A binder for this site on uridine kinase from Flavobacteriales had to reconcile different kinds of chemistry. The surface, built from helices, strands and connecting loops, mixed hydrophobic side chains with acidic and basic ones. Covering hydrophobic groups is generally favourable, but stripping water from a charge or a backbone amide is costly unless the binder supplies a replacement partner.

The target sequence, possibly one domain of the enzyme, was: MEIKTKIIGISGASASGKTSASKKVINSLNQENTLLISQDCYYKNYNHLSFEQRNHQNFDHPDSLDLRLLETHIKSLQTGIAVDQPIYDFSSHLRQNKTNKIFPKKIIIIEGTLIFSQNFLRQLFDMTIYVDLNQKECLERRIIRDFHERGRSKESILDQYQKTVKPMFEKFVLPGKLYADLIIPGIDNDKEITKIIEYLQEI

The starting binder, a nanobody, was: QVQLQESGGGLVQAGGSLRLSCAASGSFSLLYRMGWYRQAPGKQREFVAISSDSFPEYAGSVKGRFTISRDNAKNTVYLQMNSLEPEDTAVYYCNVRMNGKDYWGQGTQVTVSA

A model of the two together, with the target as the first chain:
């Protein structure tokens, strides 16, 4: 009997609530039947560059990600073939030598800011969801997170936001709202999440 | 298998208002999105407004003048168009997006005279 794998894309701006929404969805489903894949695992391995050079890469641009590898992995999982998912170290900006073996599941959720930026990825999704939060709130949440959890100064966060995060969002992330099957809020979204869970439980 | 019927178009002077209506019928999944697009002569079809379960999204050119609303019980979407300008002249199309597919109505003509 052939099991039809469903590929669900969840995207949105950095700090928009997309990761929280993805976790709410997957935690309400049978873990034996679901898999979460984060775009963040697929940053390119710039092991030929110095730390300083890696630290200055534009991580908000699609070119920073190995999105073709992600495509290959999704297709393999859809055909019943396990894959070795990269493990990315954000402190060194390198892939680890170790990988995480992941196995096919009935429902696979792909989450990330840039997963709707490329047509070859969009074509893989059975359902696309854009998590929307206005830019002011996204920036406020990013400041809190990066200051308290990642040890970054407010000045550094704001500088990166203006130089790379905002322009890359407008060019590559925001158009995903129009590509998406559903647009849900990044906060106060329990009603929308419940409807998504109900949809997924019927498949 | 979704069928869309637009109504409410017509001729109006600049500064005037129109309200478009679109009734959808057929087989619906639990999750679907409704919206409005438009196409002026010689131009490509462009986004106007989207209504989903959360909140609406508008094209920049119509924001503040147009309001989309939705009646889920009737599978009907409305577009209230205020402060109309000649540049709003177009055929307006109702759209349903469901399971990665777009369904379109026949369109309704809106003409805004100077």
């Amino acid at each position: 009997m052939e099991i039809k794998t469903k590929i669900i894309g969840i995207s949105g701006a950095s700090a928009s609530g997309k990761t929280s929404a993805s976790k709410k969805v997957i935690n309400s489903l049978n873990q034996e039947n679901t898999l979460l894949i984060s775009q963040d695992c697929y940053y390119k391995n710039y092991n030929h560059l110095s730390f300083e050079q890696r630290n200055h890469q534009n991580f908000d641009h699609p070119d920073s990600l190995d999105l073709r590898l992600l495509e290959t992995h999704i297709k393999s999982l859809q055909t019943g073939i396990a894959v070795d998912q990269p493990i990315y170290d954000f402190s060194s900006h390198l892939r680890q030598n170790k990988t995480n073996k992941i196995f096919p599941k009935k429902i696979i959720i792909i989450e990330g800011t840039l997963i709707f930026s490329q047509n070859f990825l969009r074509q893989l999704f059975d359902m696309t969801i854009y998590v929307d939060l206005n830019q002011k709130e996204c920036l406020e949440r990013r400041i809190i997170r990066d200051f308290h959890e990642r040890g970054r100064s407010k000045e550094s966060i704001l500088d990166q936001y203006q130089k790379t995060v905002k322009p890359m969002f407008e060019k590559f992330v925001l158009p995903g709202k129009l590509y998406a099957d559903l647009i849900i809020p990044g906060i106060d979204n329990d009603k929308e999440i419940t409807k998504i869970i109900e949809y997924l439980q019927e498949i | 298998q979704v069928q869309l019927q637009e109504s409410g178009g017509g001729l109006v002077q600049a500064g005037g208002s129109l309200r478009l209506s679109c009734a959808a019928s057929g087989s619906f999944s639990l999750l679907y999105r409704m919206g409005w697009y438009r196409q002026a002569p010689g131009k490509q079809r462009e986004f106007v407004a989207i209504s989903s379960d959360s909140f609406p999204e508008y094209a920049g050119s119509v924001k503040g003048r147009f309001t989309i609303s939705r009646d889920n019980a009737k599978n009907t979407v409305y577009l209230q168009m205020n402060s109309l300008e000649p540049e709003d002249t177009a055929v307006y199309y109702c759209n349903v997006r469901m399971n990665g597919k777009d369904y379109w109505g026949q369109g309704t003509q809106v003409t805004v005279s100077a």

Residues are numbered sequentially along each chain, not by an antibody scheme. Every structure here was predicted, and every verdict on binding was computed from those structures rather than measured.

In the starting model, the binder's Leu31, in CDR1, lay against a hydrophobic patch formed by the target's Met127, Leu182, Ile196, Tyr199 and the stem of Lys195. Framework Phe47 rested on target Leu178, while Glu57 in CDR2 and Arg97 in CDR3 formed salt bridges with target Lys177 and Asp181, respectively. Each variant was built from the best design so far, the working design, and compared with it. All mutations were in the binder.

Predicted affinity following leucine 30 to glutamate, arginine 33 to serine and isoleucine 50 to leucine turned out lower. Leu30 had packed against the target's Glu198, Arg33 had hydrogen-bonded to the backbone of target Ala180, and Ile50 had grazed Leu178 and Ile183. The variant had no reliable pose. A new acid beside Glu198 may have been repelled, but the three mutations could not be judged separately.

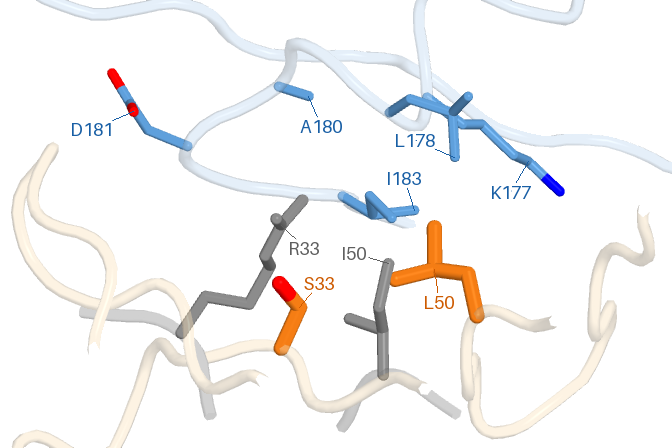
Arginine 33 to serine and isoleucine 50 to leucine near target Leu178, Ala180 and Ile183, with old side chains gray, new ones orange and target residues blue. In every panel, a dashed line is a polar contact in that particular model; the description keeps to bonds found in a majority of the models.

When arginine 33 to threonine and glycine 100 to alanine went into the binder, predicted affinity rose sharply. In CDR1, Thr33 kept the bond to target Ala180 and added a backbone-to-backbone hydrogen bond with Asp181. In CDR3, where glycine had only brushed Asp181, Ala100 bonded to it through its backbone and packed against target Asp126. The binder's Arg97 also settled against Tyr179 and Ala180. The pair probably let both loops sit closer, though neither could be credited alone. Both were carried into the working design.

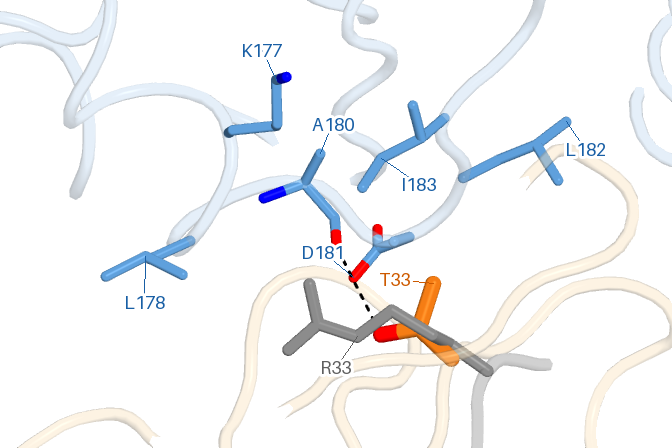
Arginine 33 to threonine beside target Ala180, Asp181 and Leu182.

Scoring leucine 30 to valine suggested essentially unchanged binding. Leu30 had rested on the target's Glu198 and Tyr199, whereas the shorter valine made no lasting contact, so that packing apparently contributed little. Leucine stayed.

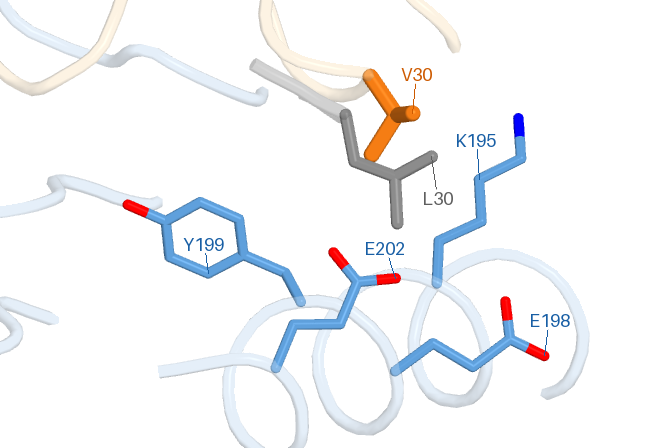
Leucine 30 to valine near target Glu198 and Tyr199.

With serine 54 to leucine, arginine 97 to lysine and alanine 100 to glycine, the working design remained by far the better predicted binder. Ser54, in CDR2, had hydrogen-bonded to the backbone of target Ile183. Arg97 had combined its Asp181 salt bridge with a hydrogen bond to the Tyr179 backbone, and Ala100 had engaged Asp126 and Asp181. No dependable pose emerged. Lysine keeps the charge but lacks arginine's flat, multi-donor tip, one possible cause among three.

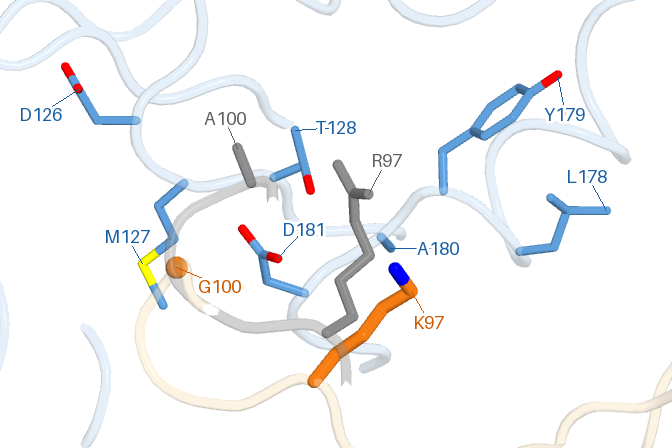
Arginine 97 to lysine and alanine 100 to glycine near target Asp126, Tyr179 and Asp181.

Computed affinity following lysine 101 to arginine was about the same. This CDR3 lysine had only skimmed the target's Asp181. Arginine also reached Arg122, Gln123 and Phe125, but just as lightly, and the binder's Ile50 lost its packing on target Ile183. The extra reach seemed to earn nothing, and the mutation was not kept.

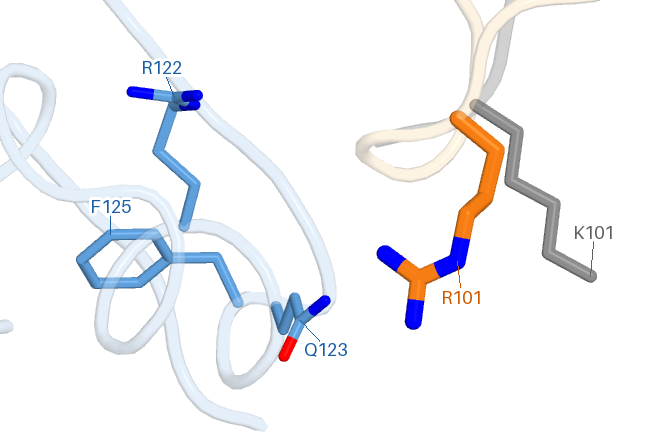
Lysine 101 to arginine near target Arg122, Gln123 and Phe125.

When serine 29 to asparagine, serine 52 to tyrosine and alanine 100 to glycine were introduced, predicted affinity fell steeply. Ser29 in CDR1 and Ser52 in CDR2 had made only glancing contact with the target's Tyr199 and Ile183, respectively. The variant could not be placed with confidence. The tyrosine ring may have lacked room, and glycine removed the methyl group near Asp126, but their shares of the loss were unknown.

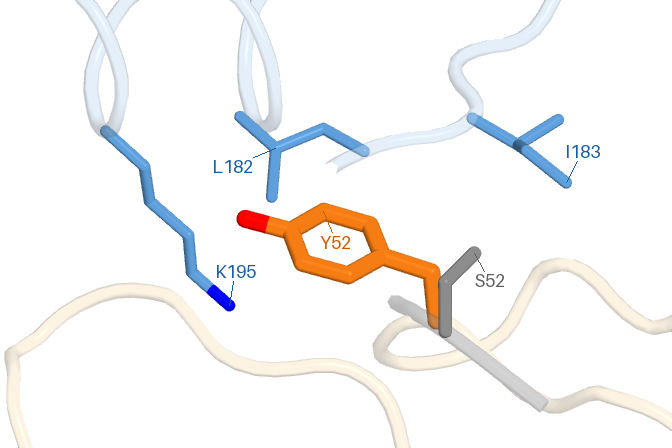
Serine 52 to tyrosine near target Leu182, Ile183 and Lys195.

Modelling leucine 30 to valine together with lysine 101 to arginine suggested little change in binding. Val30 merely brushed the target's Tyr199, Arg101 brushed Phe125 and Asp181, and the binder's Ala100 gained packing on Phe125. Two individually neutral mutations stayed neutral together, as might be expected at the rim of an interface, and the pair was set aside.

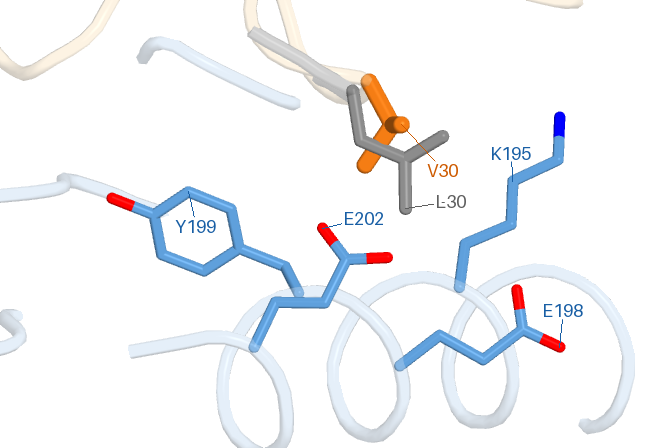
Leucine 30 to valine beside target Lys195, Glu198 and Tyr199.

After arginine 97 to phenylalanine, the working design was still much the stronger predicted binder. The variant had no credible pose, and this time a single mutation was responsible. Phenylalanine can neither pair with the target's Asp181 nor donate a side-chain hydrogen bond to the Tyr179 backbone, and its rigid ring probably fitted poorly among those polar groups.

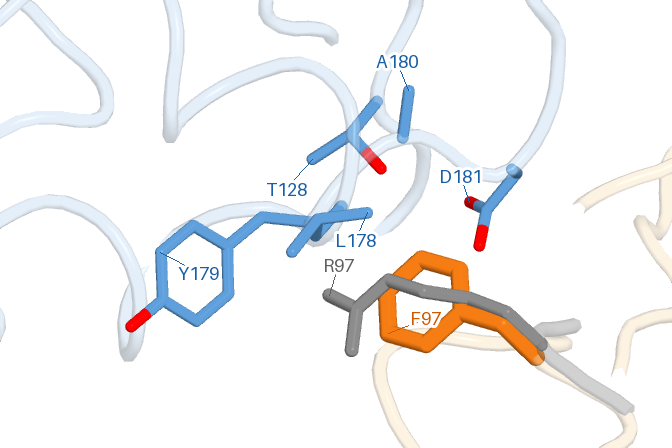
Arginine 97 to phenylalanine, overlaid on the earlier design's pose, near target Tyr179, Ala180 and Asp181.

Predicted affinity following serine 52 to tyrosine, arginine 97 to asparagine and alanine 100 to proline came out far lower. The model found no convincing arrangement, and each mutation was a plausible cause. Tyrosine added bulk beside the target's Ile183, asparagine could not reproduce the salt bridge to Asp181, and proline lacks the backbone NH that Ala100 could offer that same aspartate.

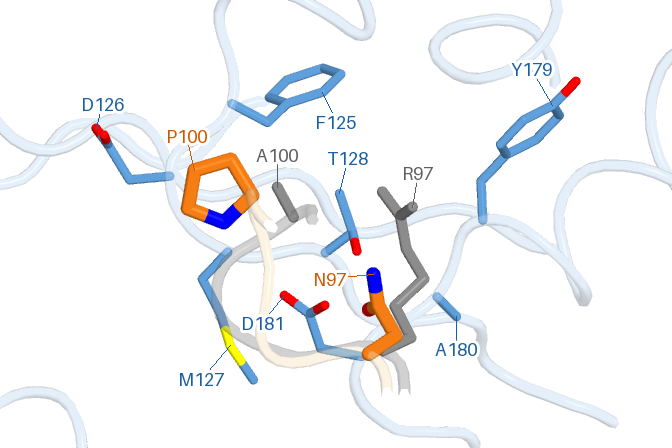
Arginine 97 to asparagine and alanine 100 to proline, overlaid on the earlier design's pose, near target Asp126 and Asp181.

When serine 52 to valine was made alone, computed affinity dropped heavily. Ser52 had scarcely touched the target's Ile183, yet the variant had no reliable pose, so the contacts did not explain the size of the loss. Perhaps space was tight or the hydroxyl helped shape CDR2, and either reading would also fit the tyrosine variants. A lightly contacting residue was not necessarily free to change.

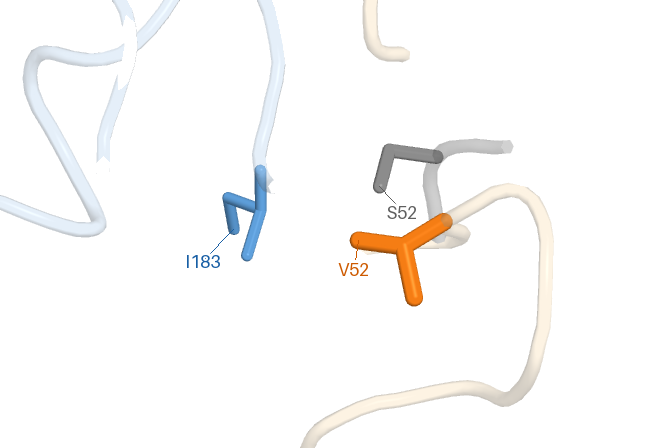
Serine 52 to valine beside target Ile183.

Scoring serine 54 to leucine suggested poorer binding. The serine's hydrogen bond to the backbone of target Ile183 disappeared, and leucine only grazed Pro185 and Glu192. The variant seemed to have given up a polar contact while carrying a larger hydrophobic side chain that found little to cover.

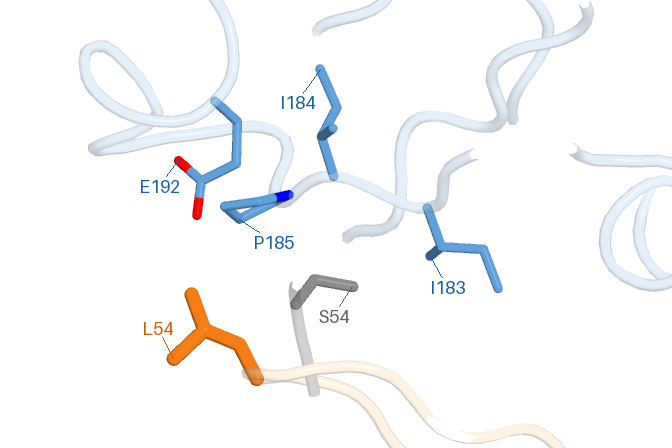
Serine 54 to leucine near target Ile183, Pro185 and Glu192.

With leucine 31 to tryptophan and threonine 33 to histidine, the variant was predicted to fall far short of the working design. Leu31 had occupied the target's hydrophobic patch, and Thr33 had bonded to the backbone of Ala180 and Asp181. No trustworthy pose remained. Either new ring could have disturbed that fit, and the variant did not show which.

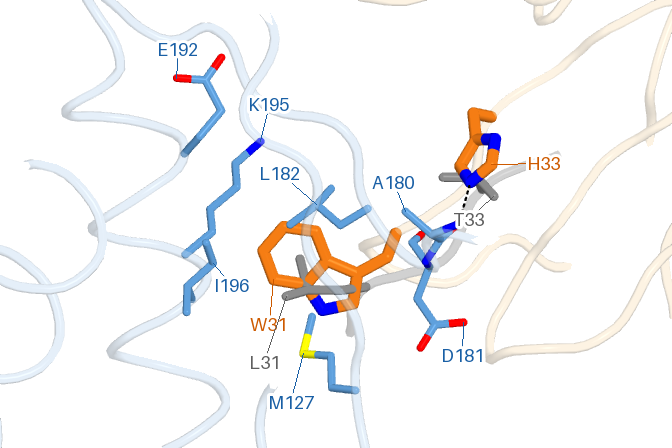
Leucine 31 to tryptophan and threonine 33 to histidine near target Met127, Asp181, Leu182 and Ile196.

Modelled affinity following arginine 97 to valine was lower. Valine still packed on the target's Ala180 and Asp181, but the salt bridge and the contacts with Tyr179 were gone. Elsewhere the binder's Ala100 gained packing on Phe125, and Leu31 lost it on Ile196. The loss was milder than with phenylalanine, suggesting that a small side chain could be accommodated but could not replace arginine's polar bonds.

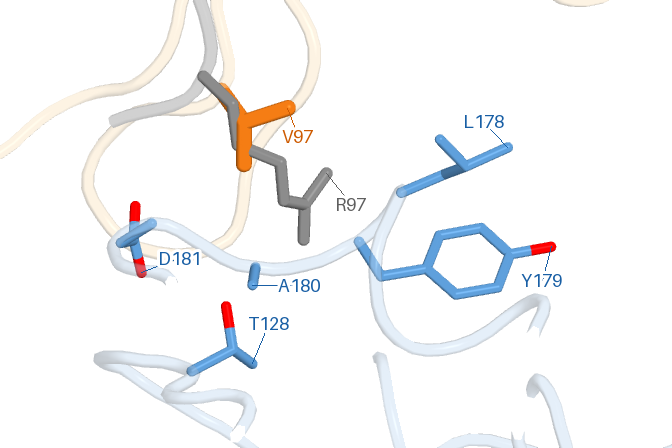
Arginine 97 to valine near target Tyr179, Ala180 and Asp181.

When threonine 33 to phenylalanine and aspartate 53 to tryptophan went in, predicted affinity fell a long way. Asp53, in CDR2, had formed a salt bridge with the target's Lys195, and Thr33 had lain against the backbone at Ala180 and Asp181. The variant could not be positioned reliably. Two large aromatics had replaced compact polar residues, so crowding was a reasonable guess.

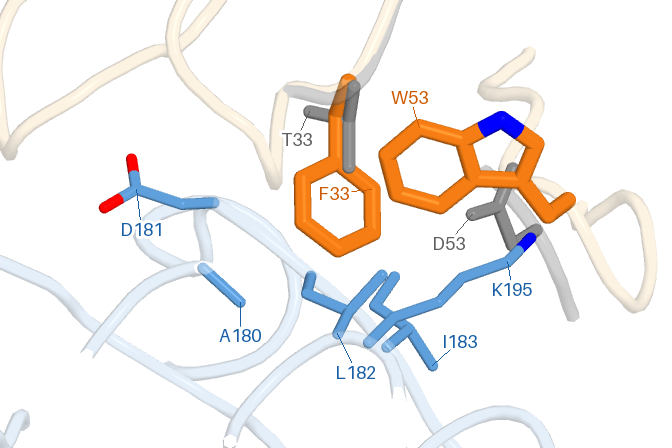
Threonine 33 to phenylalanine and aspartate 53 to tryptophan, overlaid on the earlier design's pose, near target Ala180, Asp181 and Lys195.

Modelling aspartate 53 to serine, serine 54 to tryptophan and alanine 100 to histidine suggested much poorer binding. The original residues had engaged the target's Lys195, the Ile183 backbone, and Asp126 with Asp181, respectively, and no dependable pose survived their replacement. Histidine may have been too large where a methyl group had fitted, although the CDR2 mutations could also have been responsible.

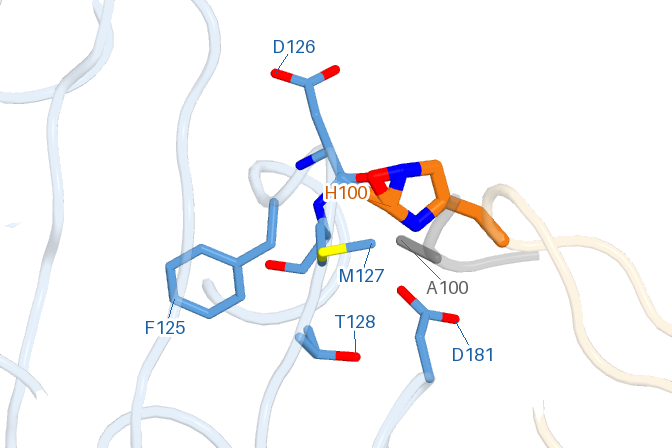
Alanine 100 to histidine near target Phe125, Asp126 and Asp181.

With leucine 31 to phenylalanine, serine 54 to tryptophan and glutamate 57 to isoleucine, the working design was roughly matched in predicted binding. Phe31 covered the same target patch as leucine. Trp54 traded the Ile183 hydrogen bond for packing on Pro185, while Ile57 gave up the Lys177 salt bridge but removed a negative charge from beside the target's Asp132. The binder's Thr33 also lost its backbone pairing with Asp181. Gains and losses may have cancelled, and the variant was not adopted.

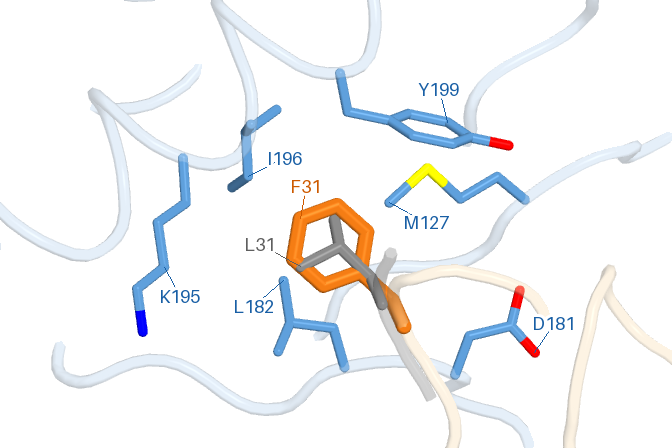
Leucine 31 to phenylalanine among target Met127, Leu182, Ile196 and Tyr199.

Predicted affinity following leucine 31 to phenylalanine alone turned out higher. The ring met the same target residues, Met127, Leu182, Lys195, Ile196 and Tyr199, and presumably filled the space between them more completely. The gain came even though the binder's Asp53 lost its salt bridge and Leu30 and Ile50 lost some packing. This implied that the mutations at 54 and 57 had together offset the benefit in the previous variant. Phe31 joined the working design.

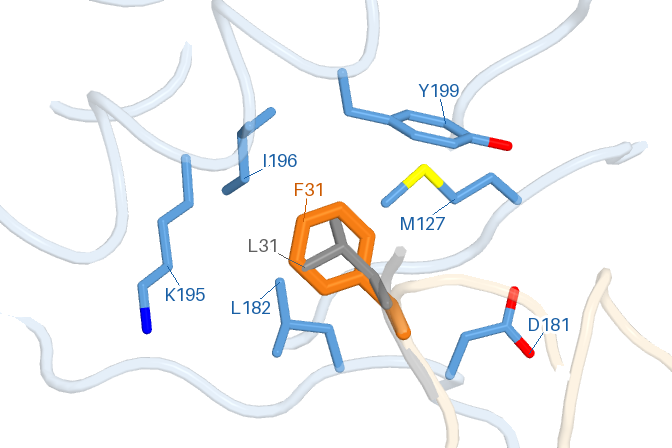
Leucine 31 to phenylalanine beside target Met127, Leu182, Lys195 and Tyr199.

When serine 54 to glycine, methionine 98 to glutamine and lysine 101 to arginine were put into the binder, predicted affinity rose. By then Ser54 only skimmed the target's Pro185 and Glu192, and glycine made no steady contact. CDR3 positions 98 and 101 grazed Asp181 both before and after. The gains appeared elsewhere: the binder's Thr33 and Ser52 formed hydrogen bonds to the backbone of Asp181 and Ile183, respectively, and Ala100 packed on Asp126, although Thr33 lost packing on Asp181. The loops may have reseated slightly, but no single mutation could be credited, and all three were kept.

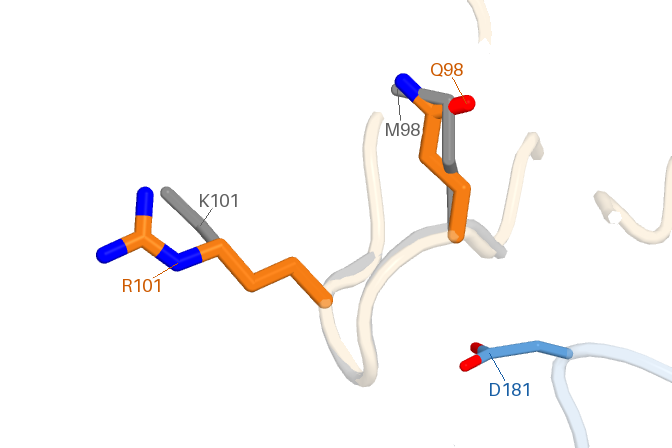
Lysine 101 to arginine and methionine 98 to glutamine near target Asp181.

That variant was the best overall, with a confidently modelled interface and much better predicted binding than the start. It carried Phe31, Thr33, Gly54, Gln98, Ala100 and Arg101, and its sequence was: QVQLQESGGGLVQAGGSLRLSCAASGSFSLFYTMGWYRQAPGKQREFVAISSDGFPEYAGSVKGRFTISRDNAKNTVYLQMNSLEPEDTAVYYCNVRQNARDYWGQGTQVTVSA

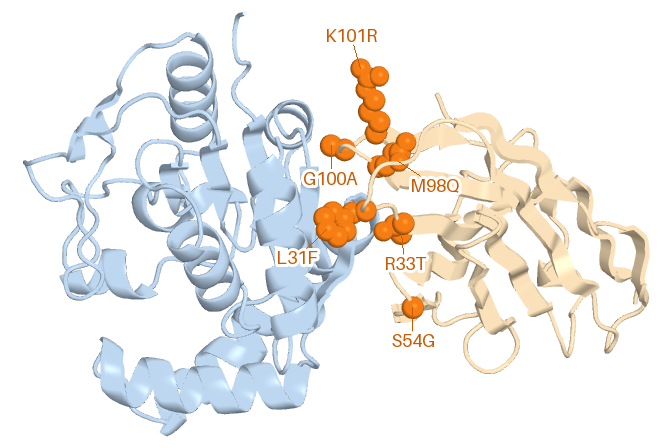
The final complex, with the target pale blue, the binder pale orange and side chains that differ from the start as orange spheres.

Taken together, the predictions favored a binder that filled the target's hydrophobic patch and satisfied the polar groups from Tyr179 to Ile183. For the patch, phenylalanine at binder position 31 did better than leucine. For the polar stretch, they favored arginine at 97, bonding to Asp181 and the Tyr179 backbone, and a small serine at 52 beside Ile183. They also favored the compact pair of Thr33 and Ala100, which, with the backbone of Asn99, surrounded Asp181 with hydrogen bonds. The binder's Phe47 and Ile50 on target Leu178, and Glu57 paired with Lys177, completed the interface, though none was tested alone.

Positions 30 and 101 tolerated conservative changes. The predictions argued against replacing Arg97, enlarging Ser52 or placing leucine at 54 and, less certainly because those mutations came only in combinations, against rings at 33 or 100 and tryptophan at 31 or 53.